# A nanobody against a bacterial GTP-binding protein

Our starting design is a nanobody of 112 residues, set against a mostly helical surface of a GTP-binding protein from Gammaproteobacteria. The structures and the changes in binding that we discuss are all predictions, not measurements.

The target, which may be one domain of the protein: MPLTHHPLVQEFPEHKDKVHALKTSNNFFHHLMERYESIDKQIYRIESGEEPTSDDYVNRLGKERLQLKDELYQIILTAK

The starting nanobody: EVQLVESGGGLVQAGGSLRLSCVASGIEDNLEFMAWYRQPPGNERDWVATIYKDGIFMADSVKGRFTVSRDNAKNTLYLQMNSLEPEDTATYYCWDHKKGIWGQGTLVTVSS

Here is the predicted structure of the unmutated complex.
Amino acid sequence: MPLTHHPLVQEFPEHKDKVHALKTSNNFFHHLMERYESIDKQIYRIESGEEPTSDDYVNRLGKERLQLKDELYQIILTAK
Amino acid sequence: EVQLVESGGGLVQAGGSLRLSCVASGIEDNLEFMAWYRQPPGNERDWVATIYKDGIFMADSVKGRFTVSRDNAKNTLYLQMNSLEPEDTATYYCWDHKKGIWGQGTLVTVSS
């Protein structure tokens, strides 16, 4: 039940400096990061009750957030 | 077994062009999440370009000079490099994000 945001830098604290560097050096990473954070904010609004939606829709958002996190992590591991 | 094989590298004068190919074998994912990276001599790999689903993303340093395309019938990713500069000298690698694999690389040398 935690009503928390999941900012990307907090999900990968051991890679904080690399996340900041990739945001400026890799346009694709920045794009995915923006999508991740937008979805995370929407999930927070849904779970807090501010944005009513169907259970199916919020489950799809959760899956997309996890997929984006995995994709971002792979870029972190493969980039300088 | 999944393999990526780059080709098309070589020696070219500044201002010239090359087209690199990355042939994917054993991959069934329609090349939905593919990237080009390059490793200049003595340096780390730098991101060059990504195809992600229907979107194409290019590093600022190569925008307007390089283009990326794919031919799913041939299972091939392409990097067209125009107006080459000596700083483009590097080994170029393709990357399949879904499979987590690199190709062997193809060397591009741009002479002044």
């Amino acid at each position: 039940m935690p009503l928390t945001h999941h900012p990307l830098v907090q999900e990968f604290p051991e890679h904080k400096d690399k996340v900041h560097a990739l945001k400026t050096s890799n346009n694709f990473f920045h794009h995915l990061m923006e999508r991740y954070e937008s979805i995370d904010k929407q999930i927070y609004r849904i779970e807090s009750g501010e944005e009513p939606t169907s259970d199916d829709y919020v489950n799809r958002l959760g899956k997309e957030r996890l997929q984006l996190k995995d994709e971002l992590y792979q870029i972190i591991l493969t980039a300088k | 077994e999944v393999q990526l094989v780059e080709s098309g590298g070589g020696l070219v004068q500044a201002g010239g062009s090359l087209r690199l190919s990355c042939v994917a074998s054993g991959i069934e994912d329609n090349l939905e999440f593919m990237a080009w990276y390059r490793q200049p001599p003595g340096n780390e790999r730098d991101w060059v370009a990504t195809i992600y689903k229907d979107g194409i993303f290019m590093a600022d340093s190569v925008k307007g000079r390089f283009t990326v395309s794919r031919d799913n019938a041939k299972n091939t990713l392409y990097l067209q490099m125009n107006s080459l500069e000596p700083e483009d000298t590097a080994t170029y690698y393709c990357w399949d994000h879904k499979k987590g694999i690199w190709g062997q690389g193809t060397l591009v040398t741009v002479s002044s």

We number sequentially along each chain, without an antibody scheme. The target's Phe28 is surrounded by the binder's Phe33 from CDR1, Trp47 from the framework, and Thr50, Tyr52 and Phe57 from CDR2. Next door, the target's Asn27 hydrogen-bonds to the binder's Asp60 and Met58 backbone.

Another helical stretch of the target presents Glu71, Gln74, Ile75 and Thr78. Here the binder's Tyr52 hydrogen-bonds to Glu71, while in CDR3, His97 lies against Glu71 and Gln74, and Trp95 against Thr78. Each variant is made from the best design so far, which we call the template, and compared with it.

## The binder around the target's Asn27 and Phe28

We begin with Phe33Val and Tyr52Phe, which are predicted to underperform the template by a wide margin. Both original rings touch the target's Phe28 and Glu71. Valine has less reach, and phenylalanine lacks the hydroxyl for the hydrogen bond. Either loss could matter, but the variant has no reliable placement for us to inspect.

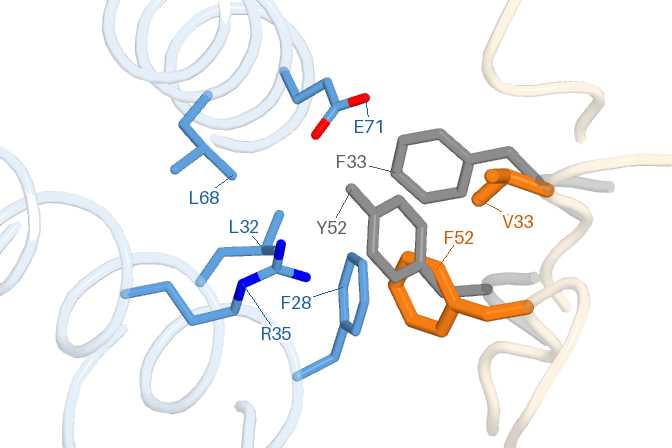
Tyr52Phe and Phe33Val are overlaid on the template's pose near target Phe28 and Glu71, with old side chains gray, new ones orange and target residues blue. Each close-up shows one of several predicted models, with close polar atoms joined by dashes; only those that persist from model to model count as bonds in the text.

The model says that Met58Leu with Gly100Lys leaves binding about where it was. Position 58 keeps its bond to the target's Asn27, a backbone interaction that leucine can make too. Lys100 reaches the target's Gln74, where glycine has no lasting contact, but the binder's Tyr52 lets go of Glu71 and its Trp95 of Thr78. Gain and losses may cancel, and we keep the template.

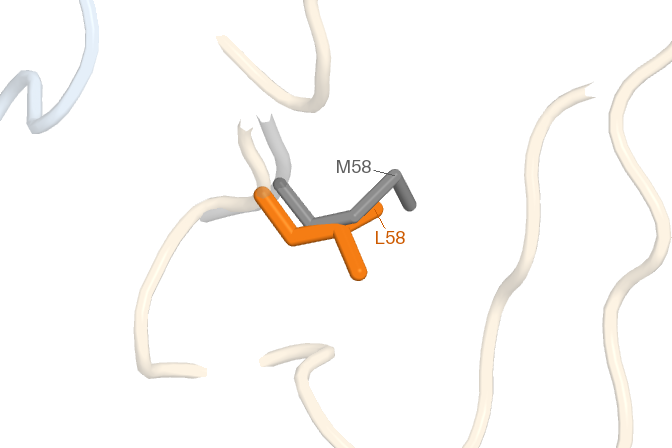
Met58Leu is shown with no target residue near enough to draw.

Phe33Trp, Tyr52Glu and Ala59Gly make predicted binding much weaker. No dependable pose emerges, so we can only infer why. Tryptophan may crowd the target's Phe28, and glutamate puts a negative charge beside the target's acidic Glu71. The original Ala59 only grazes Asn27.

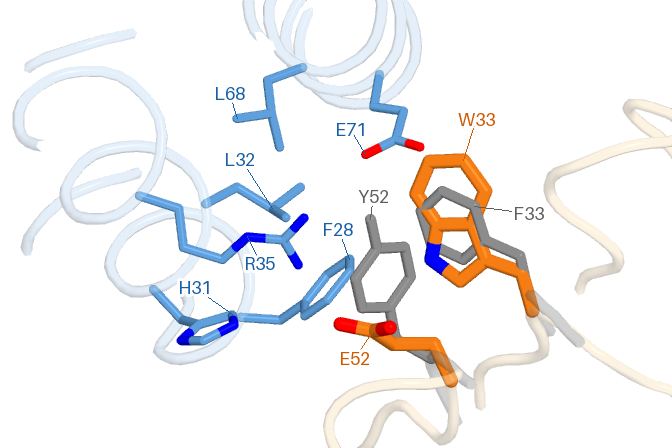
Tyr52Glu and Phe33Trp appear with target Phe28, His31, Arg35 and Glu71.

## CDR3 and CDR2 across the target's helices

With Phe33Leu and His97Leu, predicted affinity goes up. Leu33 keeps the contacts with the target's Phe28 and Glu71. Leu97 retains histidine's partners, Glu71 and Gln74, and adds the target's Ile75, while the binder's Trp95 now also meets Gln74 and Ile75. Better hydrophobic packing around Ile75 is a plausible reason, although we cannot separate the mutations. Both enter the template.

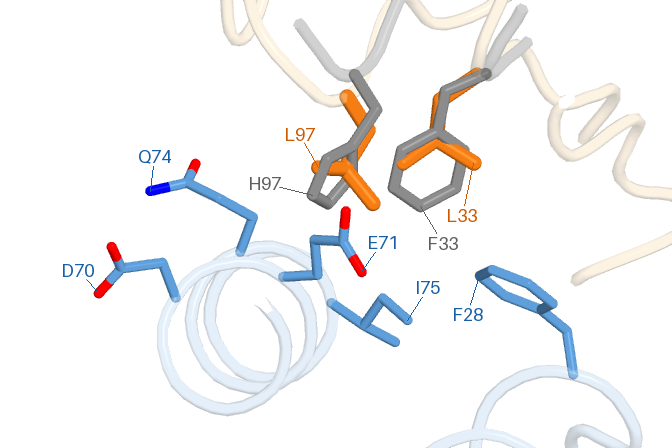
His97Leu and Phe33Leu are shown with target Phe28, Glu71, Gln74 and Ile75.

Next the binder is modified through Asp54Gly and Gly100Lys, and its computed affinity holds steady. Position 54 has no consistent contact before or after. Lysine again finds the target's Gln74, without a net benefit in this pairing, so neither mutation is kept.

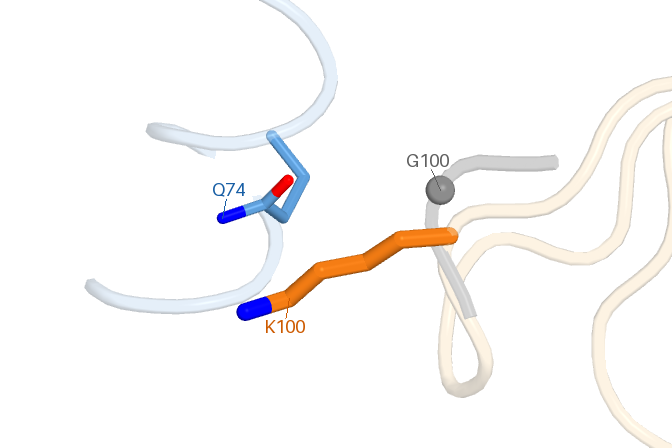
Gly100Lys is drawn beside target Gln74.

Set against the template, Tyr52Phe with Leu97Phe is predicted to do far worse. The hydroxyl that bonds to the target's Glu71 is removed, and a rigid ring replaces the leucine lying along Glu71, Gln74 and Ile75. That ring may be too bulky, but with the variant's position uncertain, we cannot assign the blame.

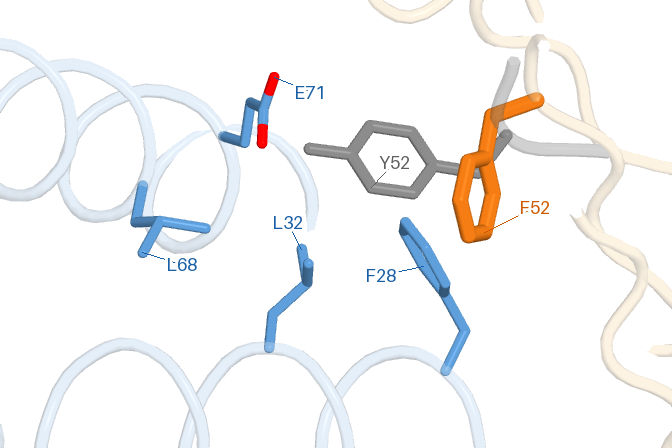
Tyr52Phe is overlaid on the template's pose among target Phe28, Leu32, Leu68 and Glu71.

According to the model, Gly55Ser, Met58Leu and Gly100Lys strengthen the interface. Position 55 makes no stable contact either way, Leu58 preserves the backbone bond to the target's Asn27, and Lys100 gains Gln74. The binder's Tyr52 loses touch with the target's Leu32. These contacts do not really explain the gain, since Leu58 and Lys100 together are neutral on the starting design. Serine or the changed background may matter. All three mutations carry forward.

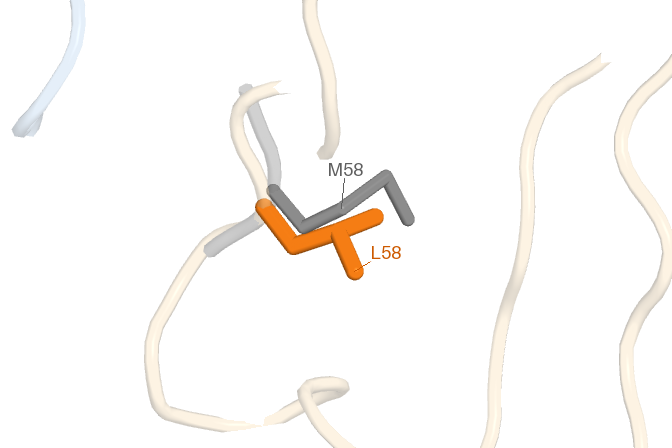
Met58Leu appears without any target residue in drawing range.

Tyr52Met, Phe57Ser and Trp95Phe make modelled binding far weaker. In the template, Tyr52 rests on the target's Phe28, Phe57 on Phe28 and His31, and Trp95 on Gln74, Ile75 and Thr78. The variant cannot be placed with confidence, perhaps because it sheds aromatic surface against both helical stretches at once.

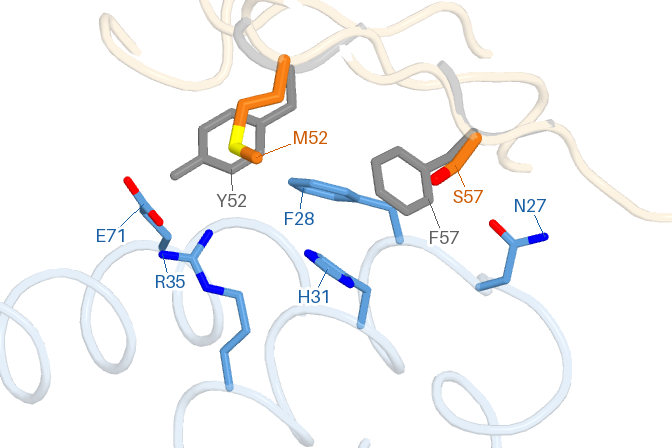
Phe57Ser and Tyr52Met are overlaid on the template's pose near target Asn27, Phe28 and His31.

For Thr50Ser, Leu58Ile and Leu97Ser, predicted affinity is sharply down. The binder shifts. Ser50 still touches the target's Phe28, but Tyr52 slides off it toward the target's His31 and Leu32, and Ile58 loses the backbone bond to Asn27. Ser97 keeps Glu71 and hydrogen-bonds to the target's Gln67, while giving up Gln74 and Ile75. Trp95 leaves Ile75 too. The new polar bond seems a poor exchange for all this.

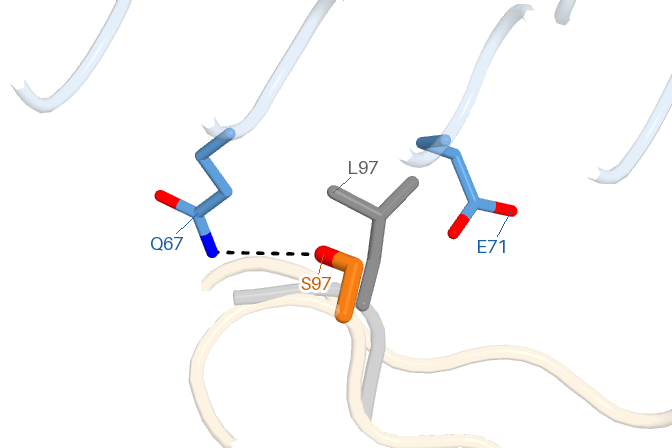
Leu97Ser is shown with target Gln67 and Glu71, with the old binder laid onto the new pose.

When we modify the binder through Glu32Asp, Phe57Tyr and Leu97His, its expected affinity falls steeply. There is no trustworthy pose to read. The binder's Glu32 has no regular partner to lose, tyrosine adds a hydroxyl to the ring against the target's Phe28 and His31, and histidine may forfeit Ile75. The starting design does sit on the target with His97, so that reversal may be only part of the story.

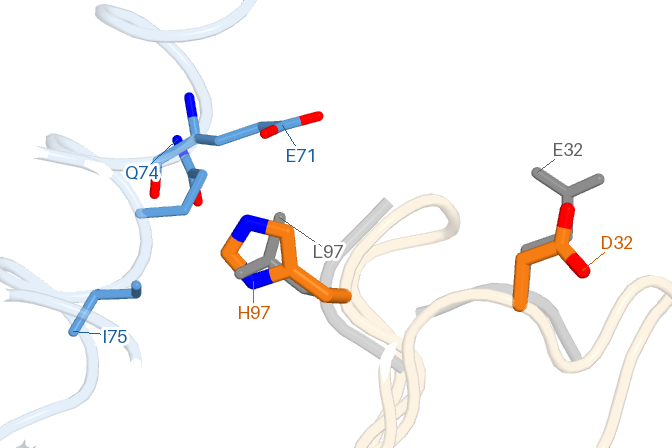
Leu97His and Glu32Asp appear with target Glu71, Gln74 and Ile75.

## Around the target's Glu71

The variant with Lys53Gly, Ile56Leu and Lys98Arg is predicted to outperform the template. Positions 53 and 56 make no persistent contact in either form. Lys98 only brushes the target's Gln67 and Glu71, whereas Arg98 forms a salt bridge with Glu71. Arginine's flat guanidinium group pairs well with a carboxylate, which makes this the likeliest explanation, though the other mutations could affect the shape of CDR2. All three join the template.

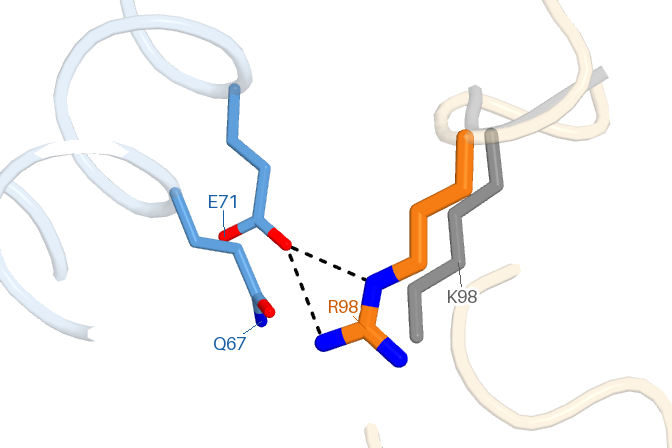
Lys98Arg is drawn with target Gln67 and Glu71.

The model says that Leu58Ser, Arg98His and Lys100Tyr greatly weaken the interface. Ser58 keeps the backbone bond to the target's Asn27, and Tyr100 still meets Gln74. But histidine, usually uncharged, offers Glu71 a hydrogen bond in place of the salt bridge, and the binder's Leu97 loses Ile75. A new salt bridge from binder Asp46 to target Lys80 apparently cannot compensate.

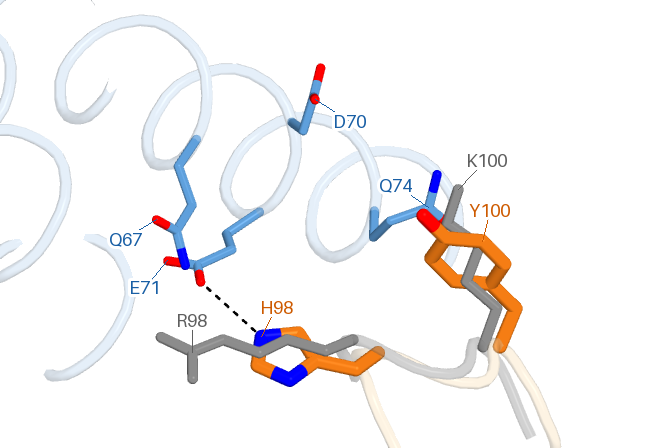
Arg98His and Lys100Tyr are shown with target Gln67, Asp70, Glu71 and Gln74.

Leu33Phe, Phe57Tyr and Leu97Arg make computed binding much weaker. Positions 33 and 57 both grow beside the target's Phe28, and a long, charged side chain replaces the leucine on Ile75. Arginine might look attractive so near Glu71, but it probably suits that hydrophobic contact poorly. Without a settled pose, this remains an inference.

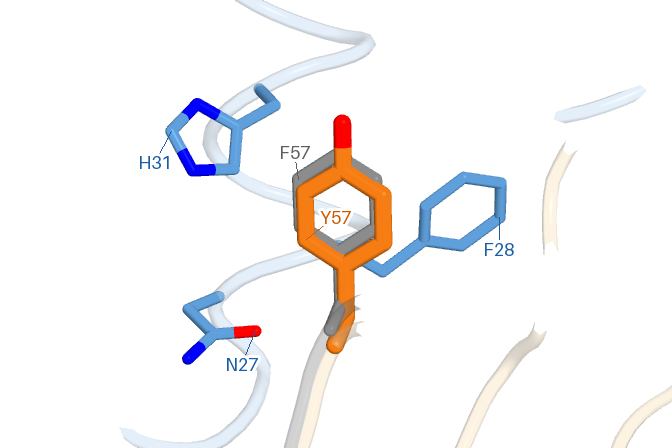
Phe57Tyr appears beside target Asn27, Phe28 and His31.

With Leu33Phe, Leu58Tyr and Arg98Ser, predicted affinity drops a long way. Each position gives something up. Phe33 no longer holds the target's Phe28 or Glu71, Tyr58 merely skims Asn27, and Ser98 loses the salt bridge. The binder's Trp95 also leaves Ile75 and Thr78, and its Leu97 leaves Gln74. Some new packing around Phe28 seems insufficient to make up for it.

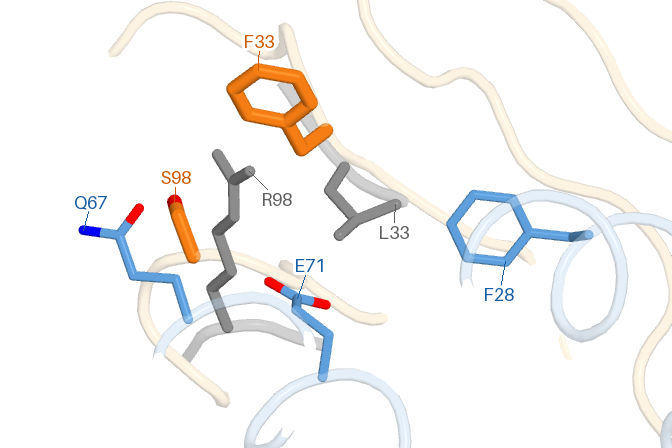
Leu33Phe and Arg98Ser are drawn with target Phe28, Gln67 and Glu71.

## The faces meeting the target's Asn27 and Ile75

Now the binder changes through Asn30Ser, Leu58Tyr and Leu97Arg, and its predicted affinity falls heavily. Its placement is unresolved. In the template, Asn30 has no firm contact, so suspicion rests on disturbing the backbone bond to the target's Asn27, on bringing charge up to Ile75, or on both.

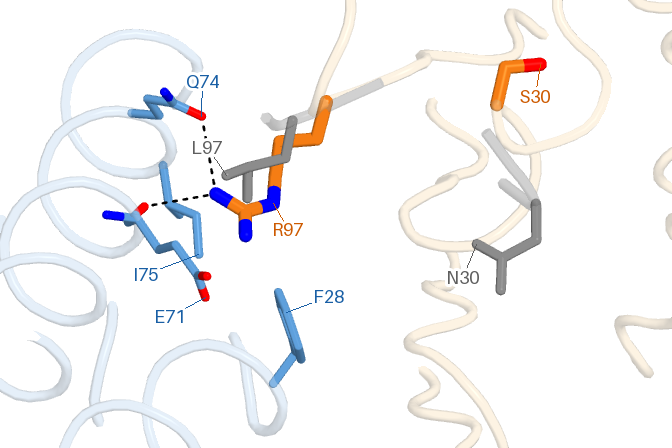
Leu97Arg and Asn30Ser are shown with target Phe28, Glu71, Gln74 and Ile75.

Phe57Ser with Arg98Lys is expected to fall far short of the template. Serine removes the ring lying across the target's Asn27, Phe28 and His31, and lysine may give up the bridge to Glu71. Earlier templates adopt a clear pose with Lys98 and this variant does not, which points toward the missing ring without proving it.

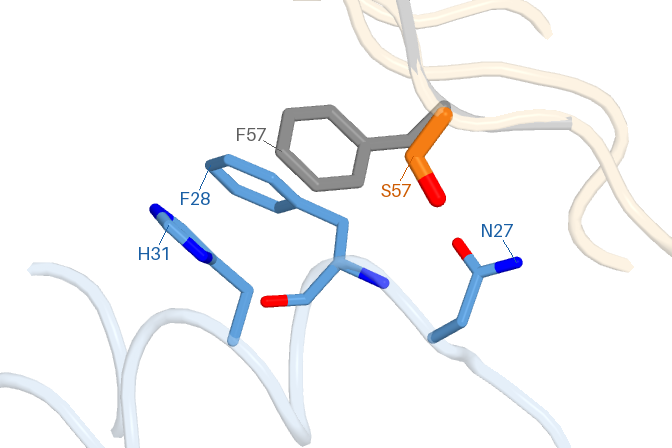
Phe57Ser is overlaid on the template's pose beside target Asn27, Phe28 and His31.

In the model, Phe57Ser, Leu97Arg and Lys100Leu weaken the interface severely. They replace the ring on the target's Phe28 and His31, the leucine on Ile75 and the lysine on Gln74. No convincing pose results, plausibly because packing suffers on both helical stretches, and the template stands.

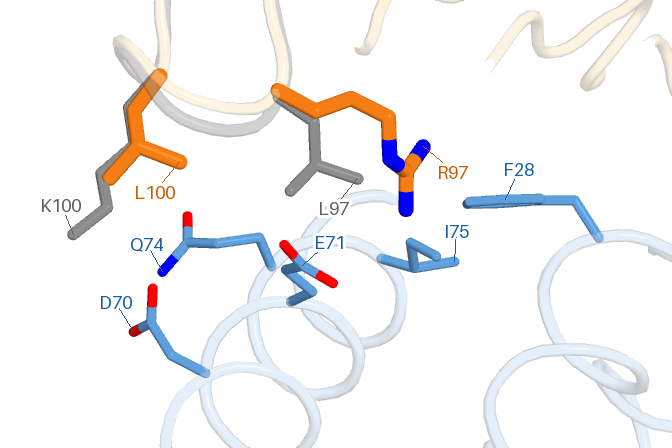
Leu97Arg and Lys100Leu are overlaid on the template's pose near target Glu71, Gln74 and Ile75.

## The whole interface

The best design carries Phe33Leu, Lys53Gly, Gly55Ser, Ile56Leu, Met58Leu, His97Leu, Lys98Arg and Gly100Lys. It is predicted to bind far better than the starting design, with moderate confidence in the modelled interface.

Its sequence: EVQLVESGGGLVQAGGSLRLSCVASGIEDNLELMAWYRQPPGNERDWVATIYGDSLFLADSVKGRFTVSRDNAKNTLYLQMNSLEPEDTATYYCWDLRKKIWGQGTLVTVSS

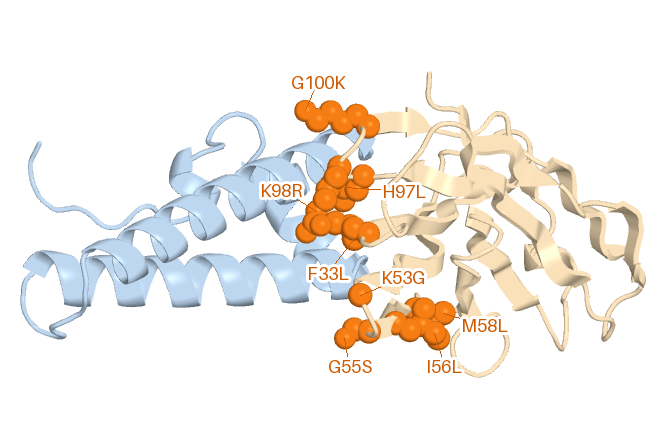
The final complex shows the target in pale blue and the binder in pale orange, with side chains that differ from the start as orange spheres.

So what does this target want? Around its Phe28, the predictions favor a largely hydrophobic cover made of the binder's Leu33, Thr50, Tyr52 and Phe57. Every variant that alters Tyr52 or Phe57 fares much worse, though always with other mutations present. Position 58 needs to keep its backbone bond to the target's Asn27, as it does in the leucine variants.

Along the other helical stretch, the predictions favor the binder's Trp95 and Leu97 against the target's Gln74 and Ile75, with Arg98 paired to Glu71. Lys100 fits against Gln74, although its own contribution is unproven. The framework completes the interface, with Tyr37 and Trp102 on the target's Thr78, Trp47 on Asn26 and Asn27, and Glu44 on Lys80.

Within these combinations, the predictions argue against shrinking the aromatic side chains at 52, 57 and 95, placing isoleucine or tyrosine at 58, putting a polar, charged or aromatic residue at 97, and giving up the arginine at 98.